# Reshaping a Minibinder Against a Curtobacterium Nucleotidyltransferase Domain

The target comes from a Curtobacterium polymerase beta nucleotidyltransferase domain-containing protein: MQLQAPFAAVSDGLDGDVLLVLSGAPGQSFAISTVQRLVPGGRSRNGVAKVLDRLVAQGIARFDDPGGLRTYQFNADHLLADAVVEIARARTTFLDRLRAAVEVIPVRHAALFGSAARGEMRPDSDIDLFFAVEAEWREVAEDRIFDLTAEVHRWTGNQVSPIVYDTEAVRPDDPVLVSIDREGVPLTADRRWLAARLRGVAG

The starting minibinder has 70 residues: MSFSELSEEEVEELAREYLKQLRREEGLEDLSEEEEDELLAMLKVFAFQYGGDQAQLIKNRAVKIFKASQ

Modelled complex:
């Protein structure tokens, strides 16, 4: 699955991309051009407009034309509205579930990184996980991380790629750690642990 | 506080805070009402999708899309 485009797991196409935009801000009215800019892949205005009109025909969106400007809004009263919003928030649901699962693993820090963190997943993208562990707990942590990778694979269908560092191996000259510090999503309570460690070791 | 799941009100608040930050950081003081509304809508969509833990990604993505249309 692609966490930033969860409707692709149900049906691949522009309809899901447009629905993701509308359902993300259900009180917001959108002009066609605004939706067009928010969908990936440089889609045509006419293509986006046709999708919006189909969503209105199914009642999941509402149309209005104040002063001749066509606007569209998610219909939060629709029978399917809650299910649509639940799909649309799949990335945040994933992060909440992942944080809860990491909470019980003896690690100093964990982060999501790579294309999942950047919101750039392809269907075949790995889910990249970083762990910093104390050397004395590494064996137990690695066993728990192995079980976690299997569980995340069951949630998503994606391969999971964990990297495990001893806290003593965290250094500011490591390009992988610099990338995780810049773009990673923290999974543990001390959200700034890596940034502080890289700065402290450098200083 | 968890930023993983945000209410519609929390998304609105976060998006308005990011708009204030972008006006200062990107020199976007002369936005028309329509431009401001569009940028705010983009920020709401991304704040909903990414939550409160990725402020810089949300702001960078919204600005990139907004400026590409200028």
């Amino acid at each position: 699955m692609q966490l930033q485009a969860p409707f692709a797991a149900v049906s691949d196409g522009l309809d899901g991309d447009v629905l993701l935009v509308l359902s993300g801000a259900p009180g917001q009215s959108f002009a066609i051009s605004t939706v067009q800019r928010l969908v990936p892949g440089g889609r045509s205005r006419n293509g986006v407009a046709k999708v919006l009109d189909r969503l209105v025909a199914q009642g999941i969106a509402r149309f209005d034309d104040p002063g001749g400007l066509r606007t569209y809004q998610f219909n939060a009263d629709h029978l399917l509205a809650d299910a649509v919003v639940e799909i649309a928030r799949a990335r945040t649901t994933f992060l909440d579930r992942l944080r809860a699962a990491v909470e019980v693993i003896p690690v100093r820090h964990a982060a999501l990184f790579g294309s999942a963190a950047r919101g750039e997943m392809r269907p075949d993208s790995d889910i990249d996980l970083f762990f910093a562990v104390e050397a004395e707990w590494r064996e137990v942590a690695e066993d728990r991380i192995f079980d976690l990778t299997a569980e995340v694979h069951r949630w998503t269908g994606n391969q999971v790629s964990p990297i495990v560092y001893d806290t003593e191996a965290v250094r500011p000259d490591d390009p992988v750690l610099v990338s995780i510090d810049r773009e990673g999503v923290p999974l543990t309570a001390d959200r700034r642990w890596l940034a502080a460690r890289l700065r402290g070791v450098a200083g | 506080m968890s930023f993983s799941e945000l209410s519609e009100e929390e998304v609105e608040e976060l998006a308005r805070e990011y708009l204030k930050q972008l006006r200062r950081e990107e020199g976007l003081e002369d936005l028309s009402e329509e431009e401001e509304d569009e940028l705010l809508a983009m920020l709401k969509v991304f704040a909903f999708q990414y939550g409160g833990d990725q402020a810089q990604l949300i702001k960078n993505r919204a600005v990139k899309i907004f400026k590409a249309s200028q």

The target site combines a nonpolar patch (L20, V21, F30, L38, V85) with many arginines, including R37, R89, R91, R99 and R118. The binder's second helix covers the patch, while its loops and other helices reach the surroundings.

All structures and binding effects here are computed judgments from a predictive model, with nothing measured. Each round changes binder residues in the template, the best design so far.

## Round 1: E to Q at position 5, F to D at 46

Problem: Loop residue E5 forms a salt bridge with target R89, and second-helix F46 rests against target L38. Do these changes weaken binding?

Solution: No, predicted binding is about unchanged, and the template stays. Q5 touches target T92 and hydrogen-bonds to T93, while D46 has no lasting contact. A gain may offset a loss.

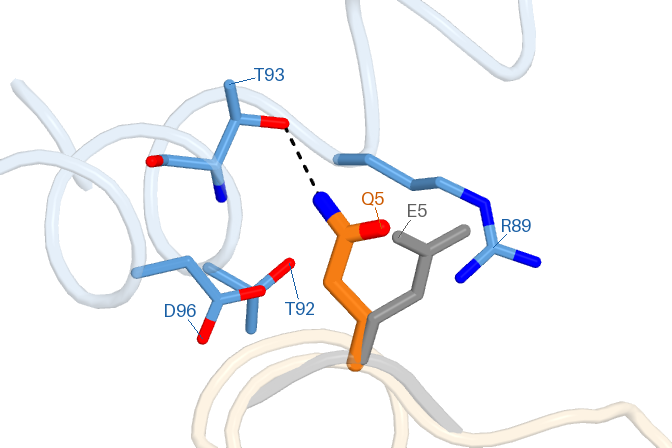
E to Q at position 5, old side chain gray and new orange, with target R89, T92 and T93 in blue. Each close-up shows one of several predicted models, with close polar atoms joined by dashes; the text counts only contacts that most of the models share.

## Round 2: L to A at position 6, Y to H at 50, G to P at 51, L to P at 57

Problem: Y50 contacts target Q4, R91 and G119, and third-helix L57 meets target R118. Loop residues L6 and G51 only graze the target. Should we expect a boost?

Solution: No, expect a steep decline. H50 keeps only target R91, P57 disengages, and the binder shifts. The prolines may distort its backbone.

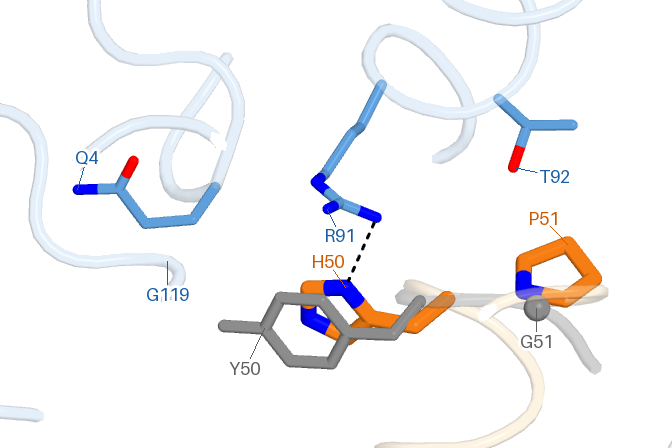
Y to H at position 50 and G to P at 51, with target Q4, R91 and T92.

## Round 3: S to N at position 4, E to A at 5, V to A at 45, D to E at 53

Problem: S4 brushes target D96, E5 pairs with target R89, V45 covers target V21 and F30, and loop residue D53 bridges target R99 and R191. How does affinity change?

Solution: It is predicted to fall sharply. A45 loses its nonpolar contacts, A5 loses the salt bridge, and E53 holds only target R191. Any of these could contribute.

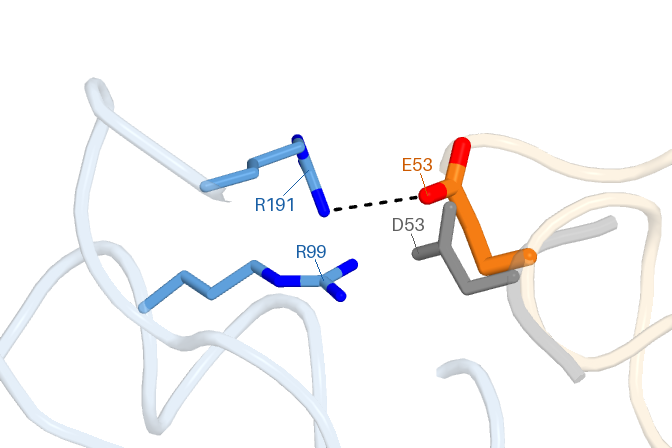
D to E at position 53, with target R99 and R191.

## Round 4: E to D at position 38, Q to E at 54

Problem: Second-helix E38 engages target T34 and R37. Loop residue Q54 hydrogen-bonds to target R91 and the A117 backbone. Would these changes hurt?

Solution: Yes, they are predicted to hurt badly. D38 keeps its polar bonds but loses packing. E54 gains a salt bridge to target R91 but loses A117. Reach and hydrogen-bond donation may matter more than added charge.

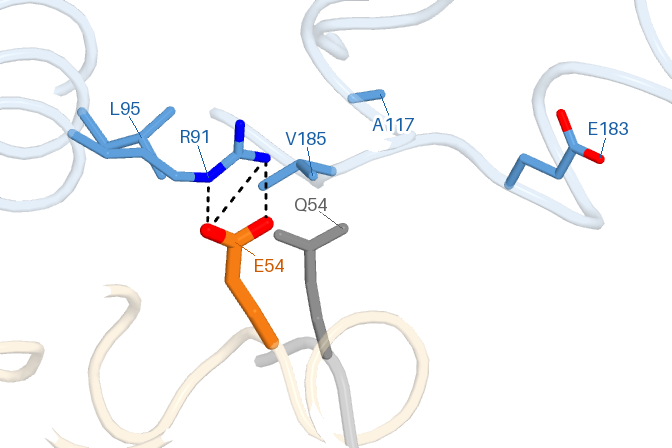
Q to E at position 54, with target R91 and A117.

## Round 5: F to M at position 48, I to M at 65

Problem: F48 nestles among target G24, V85, A88 and R89, and third-helix I65 touches target R37. Do the methionines make a weaker binder?

Solution: Yes, far weaker by prediction, with no reliable placement on the target. Flexible methionine may poorly replace F48's flat ring, though neither change is isolated.

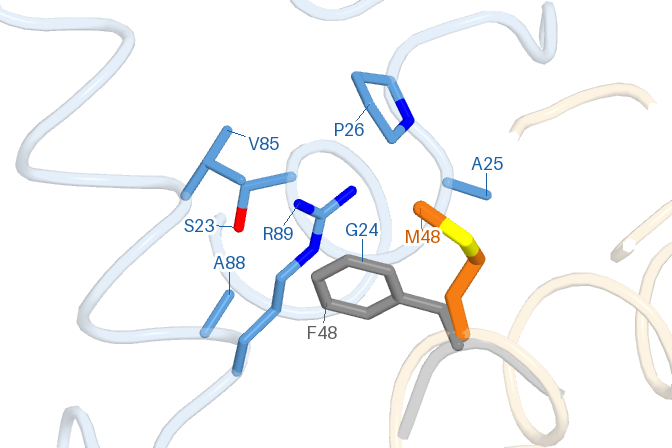
F to M at position 48, with target G24, V85, A88 and R89.

## Round 6: E to L at position 38, G to S at 51, Q to W at 54, S to W at 69

Problem: E38 and third-helix S69 bond with target R37, Q54 bonds with target R91, and G51 skims target T92. Should we expect stronger binding?

Solution: No, expect a large decline. The modelled arrangement is too uncertain to read contacts from, but added bulk and lost polar groups are plausible causes.

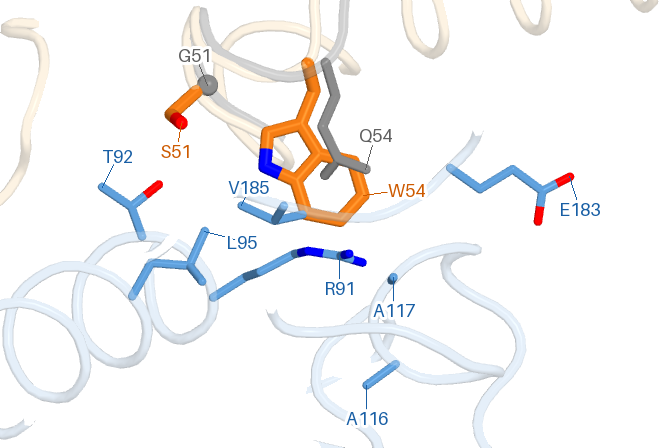
Q to W at position 54 and G to S at 51, with target R91, T92 and V185.

## Round 7: E to A at position 5, F to M at 46, Y to L at 50, I to Y at 65

Problem: The old residues lean on target R89, L38, R91 and R37, respectively. What happens to affinity?

Solution: Predicted affinity drops greatly. A5 cannot form a salt bridge, M46 and Y65 hardly reach their partners, and L50 makes only a backbone hydrogen bond to target R91. The losses probably add up.

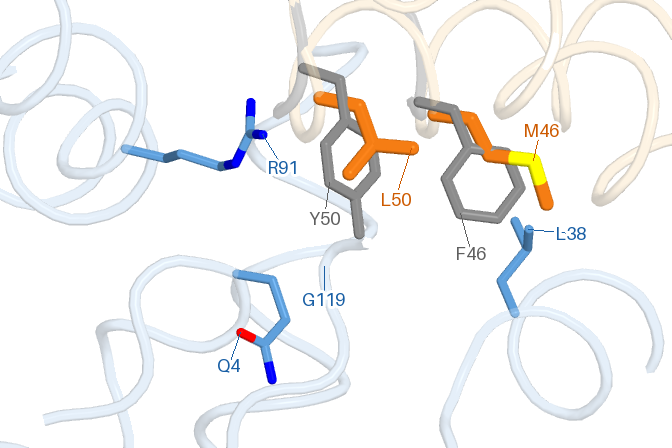
Y to L at position 50 and F to M at 46, with target L38 and R91.

## Round 8: E to D at position 5, A to Q at 41

Problem: E5 pairs with target R89, and second-helix A41 touches target Q28. Would these changes hurt how the binder sticks?

Solution: Yes, severe harm is predicted. D5 keeps the salt bridge and Q41 bonds to target S29's backbone, but binder E8 loses target P26 and G27. Glutamine may nudge nearby contacts out of place.

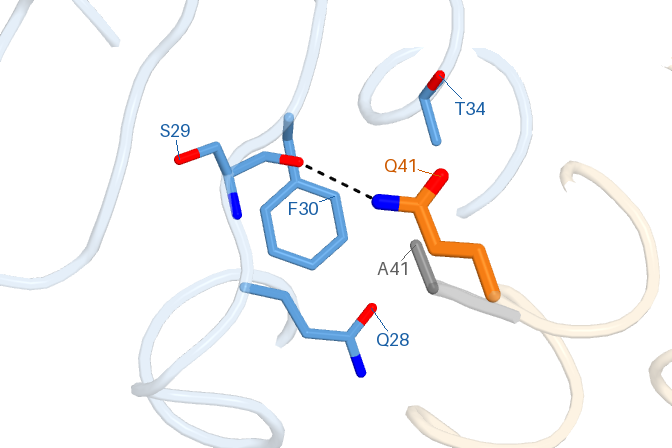
A to Q at position 41, with target Q28 and S29.

## Round 9: F to V at position 46, D to Q at 53

Problem: F46 lies against target L38, and D53 pairs with target R99 and R191. Does binding weaken?

Solution: Yes, modelled binding is much weaker. V46 loses contact, and neutral Q53 offers just a hydrogen bond to target R99. The missing charge is a likely contributor.

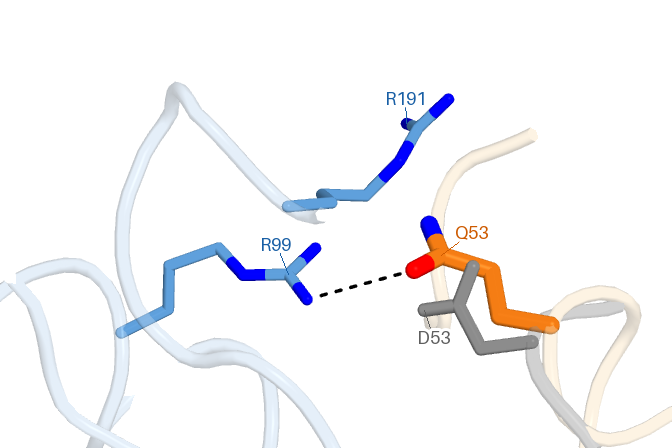
D to Q at position 53, with target R99 and R191.

## Round 10: E to D at position 8, A to S at 41, F to Q at 48, L to D at 57

Problem: First-helix E8 meets target P26 and G27. Binder A41, F48 and L57 touch target Q28, V85 and R118, respectively. Should we expect a boost?

Solution: No, expect a major decline, with no dependable bound arrangement. As in round 5, losing F48's ring is a suspect, though other changes accompany it.

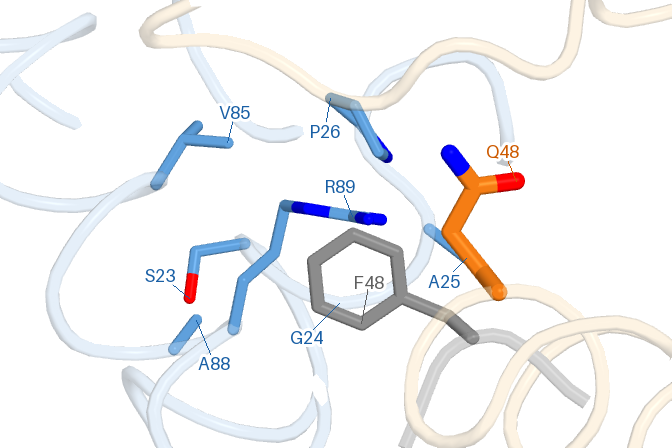
F to Q at position 48, with target G24, V85 and A88.

## Round 11: E to Q at position 5, M to Y at 42

Problem: E5 pairs with target R89, while second-helix M42 lies across target R37 and L38. How does affinity change?

Solution: It is predicted to rise, and this design becomes the template. Q5 hydrogen-bonds to target T92 and T93, binder L6's backbone bonds to target R89, and Y42 covers target L38. The amide seems to suit the threonines, but the changes cannot be credited separately.

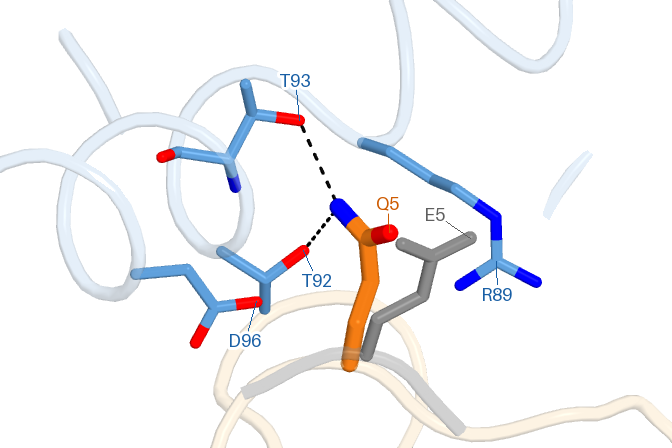
E to Q at position 5, with target R89, T92 and T93.

## Round 12: F to W at position 3, E to D at 38, Y to K at 42, V to I at 45

Problem: Loop residue F3 has no steady partner. E38 engages target T34 and R37, Y42 meets target L38, and V45 covers target V21 and F30. Would these changes hurt?

Solution: Yes, the predicted damage is large, despite W3's new contacts around target R99. K42 puts positive charge beside target R37, D38 loses target T34, and I45 leaves target V21. Repulsion and poorer fit probably outweigh the gain.

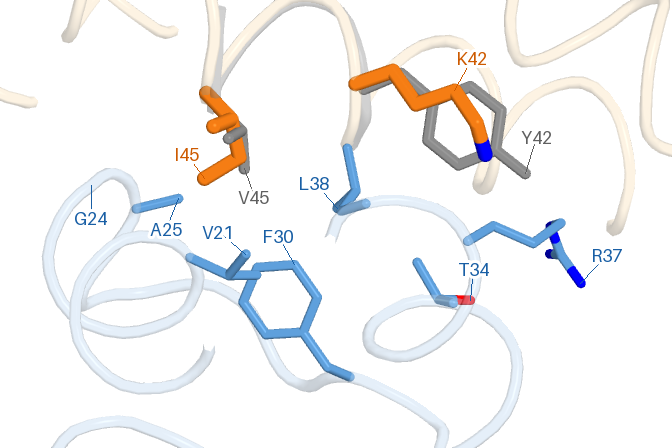
V to I at position 45 and Y to K at 42, with target V21, F30 and R37.

## Round 13: Q to E at position 5, E to M at 38, Q to S at 54, L to Y at 57

Problem: Q5 bonds with target T92 and T93, E38 with target T34 and R37, and Q54 with target R91. L57 now only brushes target A117 and R118. Is the result a weaker binder?

Solution: Yes, it is computed to be far weaker. The binder shifts, E5 disengages, M38 lacks the salt bridge, and S54 scarcely reaches. Y57's contacts with target R91 and G119 apparently cannot compensate.

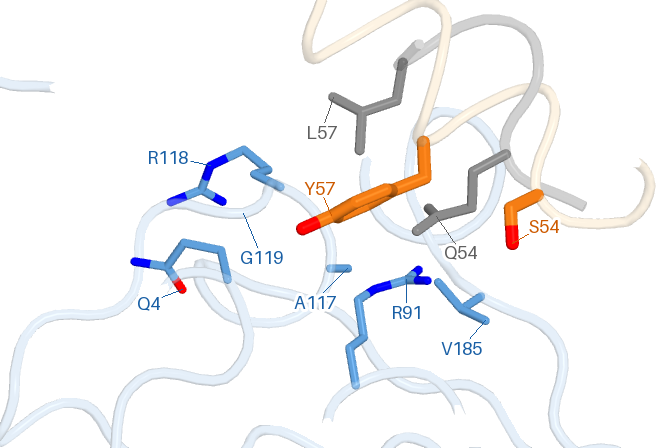
L to Y at position 57 and Q to S at 54, with target R91, R118 and G119.

## Round 14: F to K at position 3, E to Q at 8, L to F at 14, A to I at 41

Problem: F3 and first-helix L14 lack steady target contacts. E8 meets target P26 and G27, and A41 touches target Q28. Should we expect a boost?

Solution: Yes, a boost is predicted, and all four changes enter the template. I41 spans target Q28, F30 and T34, Q8 keeps target P26, and K3 and F14 make little or no contact. Fuller nonpolar packing by I41 is a plausible, unisolated explanation.

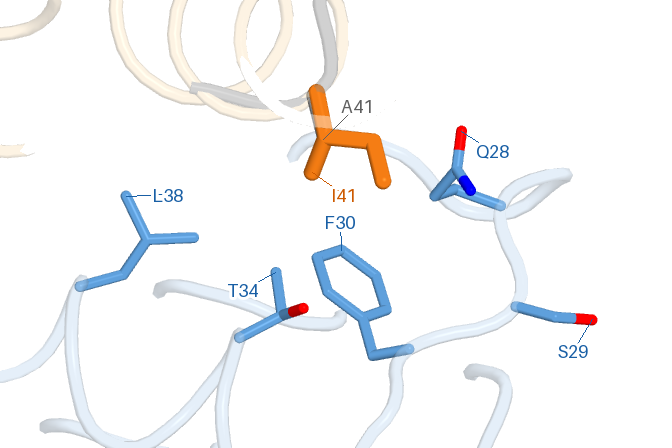
A to I at position 41, with target Q28, F30 and T34.

## Round 15: S to T at position 4, R to K at 61

Problem: S4 now contacts target T92, D96 and R99. Third-helix R61 bonds with target R118, G119 and E120. How does affinity respond?

Solution: Predicted affinity is about the same, so the template stays. T4 keeps a hydroxyl and the same partners, while K61 retains only target R118. Packing gained elsewhere may compensate.

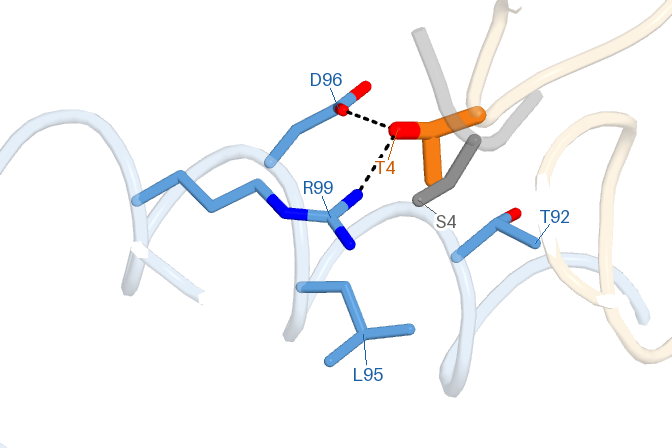
S to T at position 4, with target T92, D96 and R99.

## Round 16: Y to F at position 42, Q to K at 54

Problem: Y42 rests on target L38, and Q54 on target V185. Would these changes hurt?

Solution: Yes, they are predicted to hurt. F42 adds target R37, and K54 bonds to the backbones of target A117 and E183, while binder R61 loses its salt bridge. These mixed contacts do not clearly explain the decline.

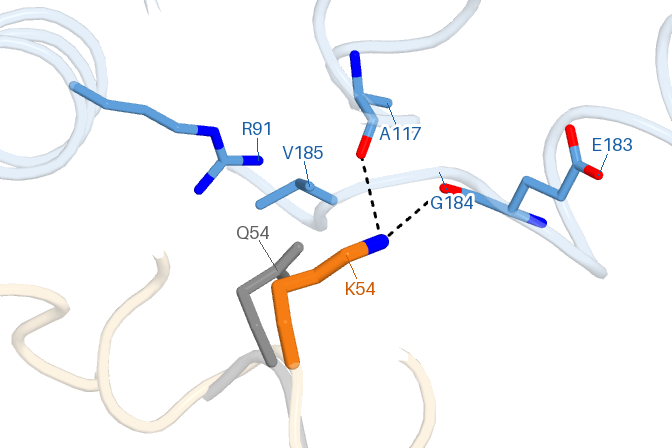
Q to K at position 54, with target A117, E183 and V185.

## What the target wants

The best design comes from round 14 and carries round 11's changes too: MSKSQLSQEEVEEFAREYLKQLRREEGLEDLSEEEEDELLIYLKVFAFQYGGDQAQLIKNRAVKIFKASQ

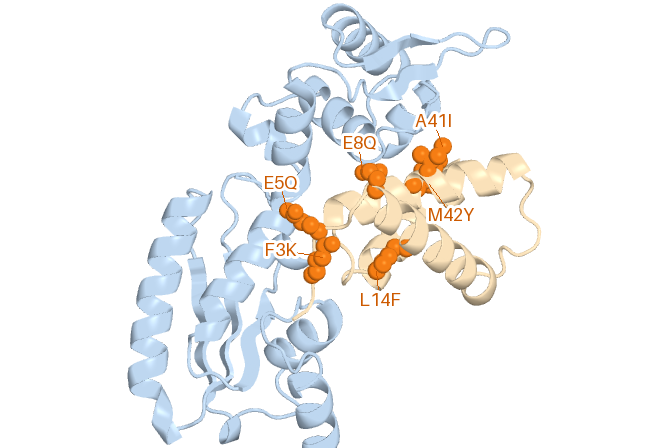
The final complex, target pale blue and binder pale orange, with side chains that differ from the start as orange spheres.

The predictions favor a nonpolar face on the binder's second helix: I41 and V45 over target F30, aromatic Y42 and F46 on target L38, and F48's ring against target V85 and A88.

Around that face, they favor polar groups with suitable reach: an amide at 5 for target T92 and T93, glutamate at 38 for target T34 and R37, and aspartate at 53 for target R99. They also favor keeping binder Y50 and Q54, and accept either small hydroxyl side chain at 4.

They disfavor designs that remove the rings at 48 or 50, alter the acids at 38 or 53, put lysine at 42 beside target R37, or add prolines at 51 and 57. Because every round combines changes, each single-position preference remains an inference.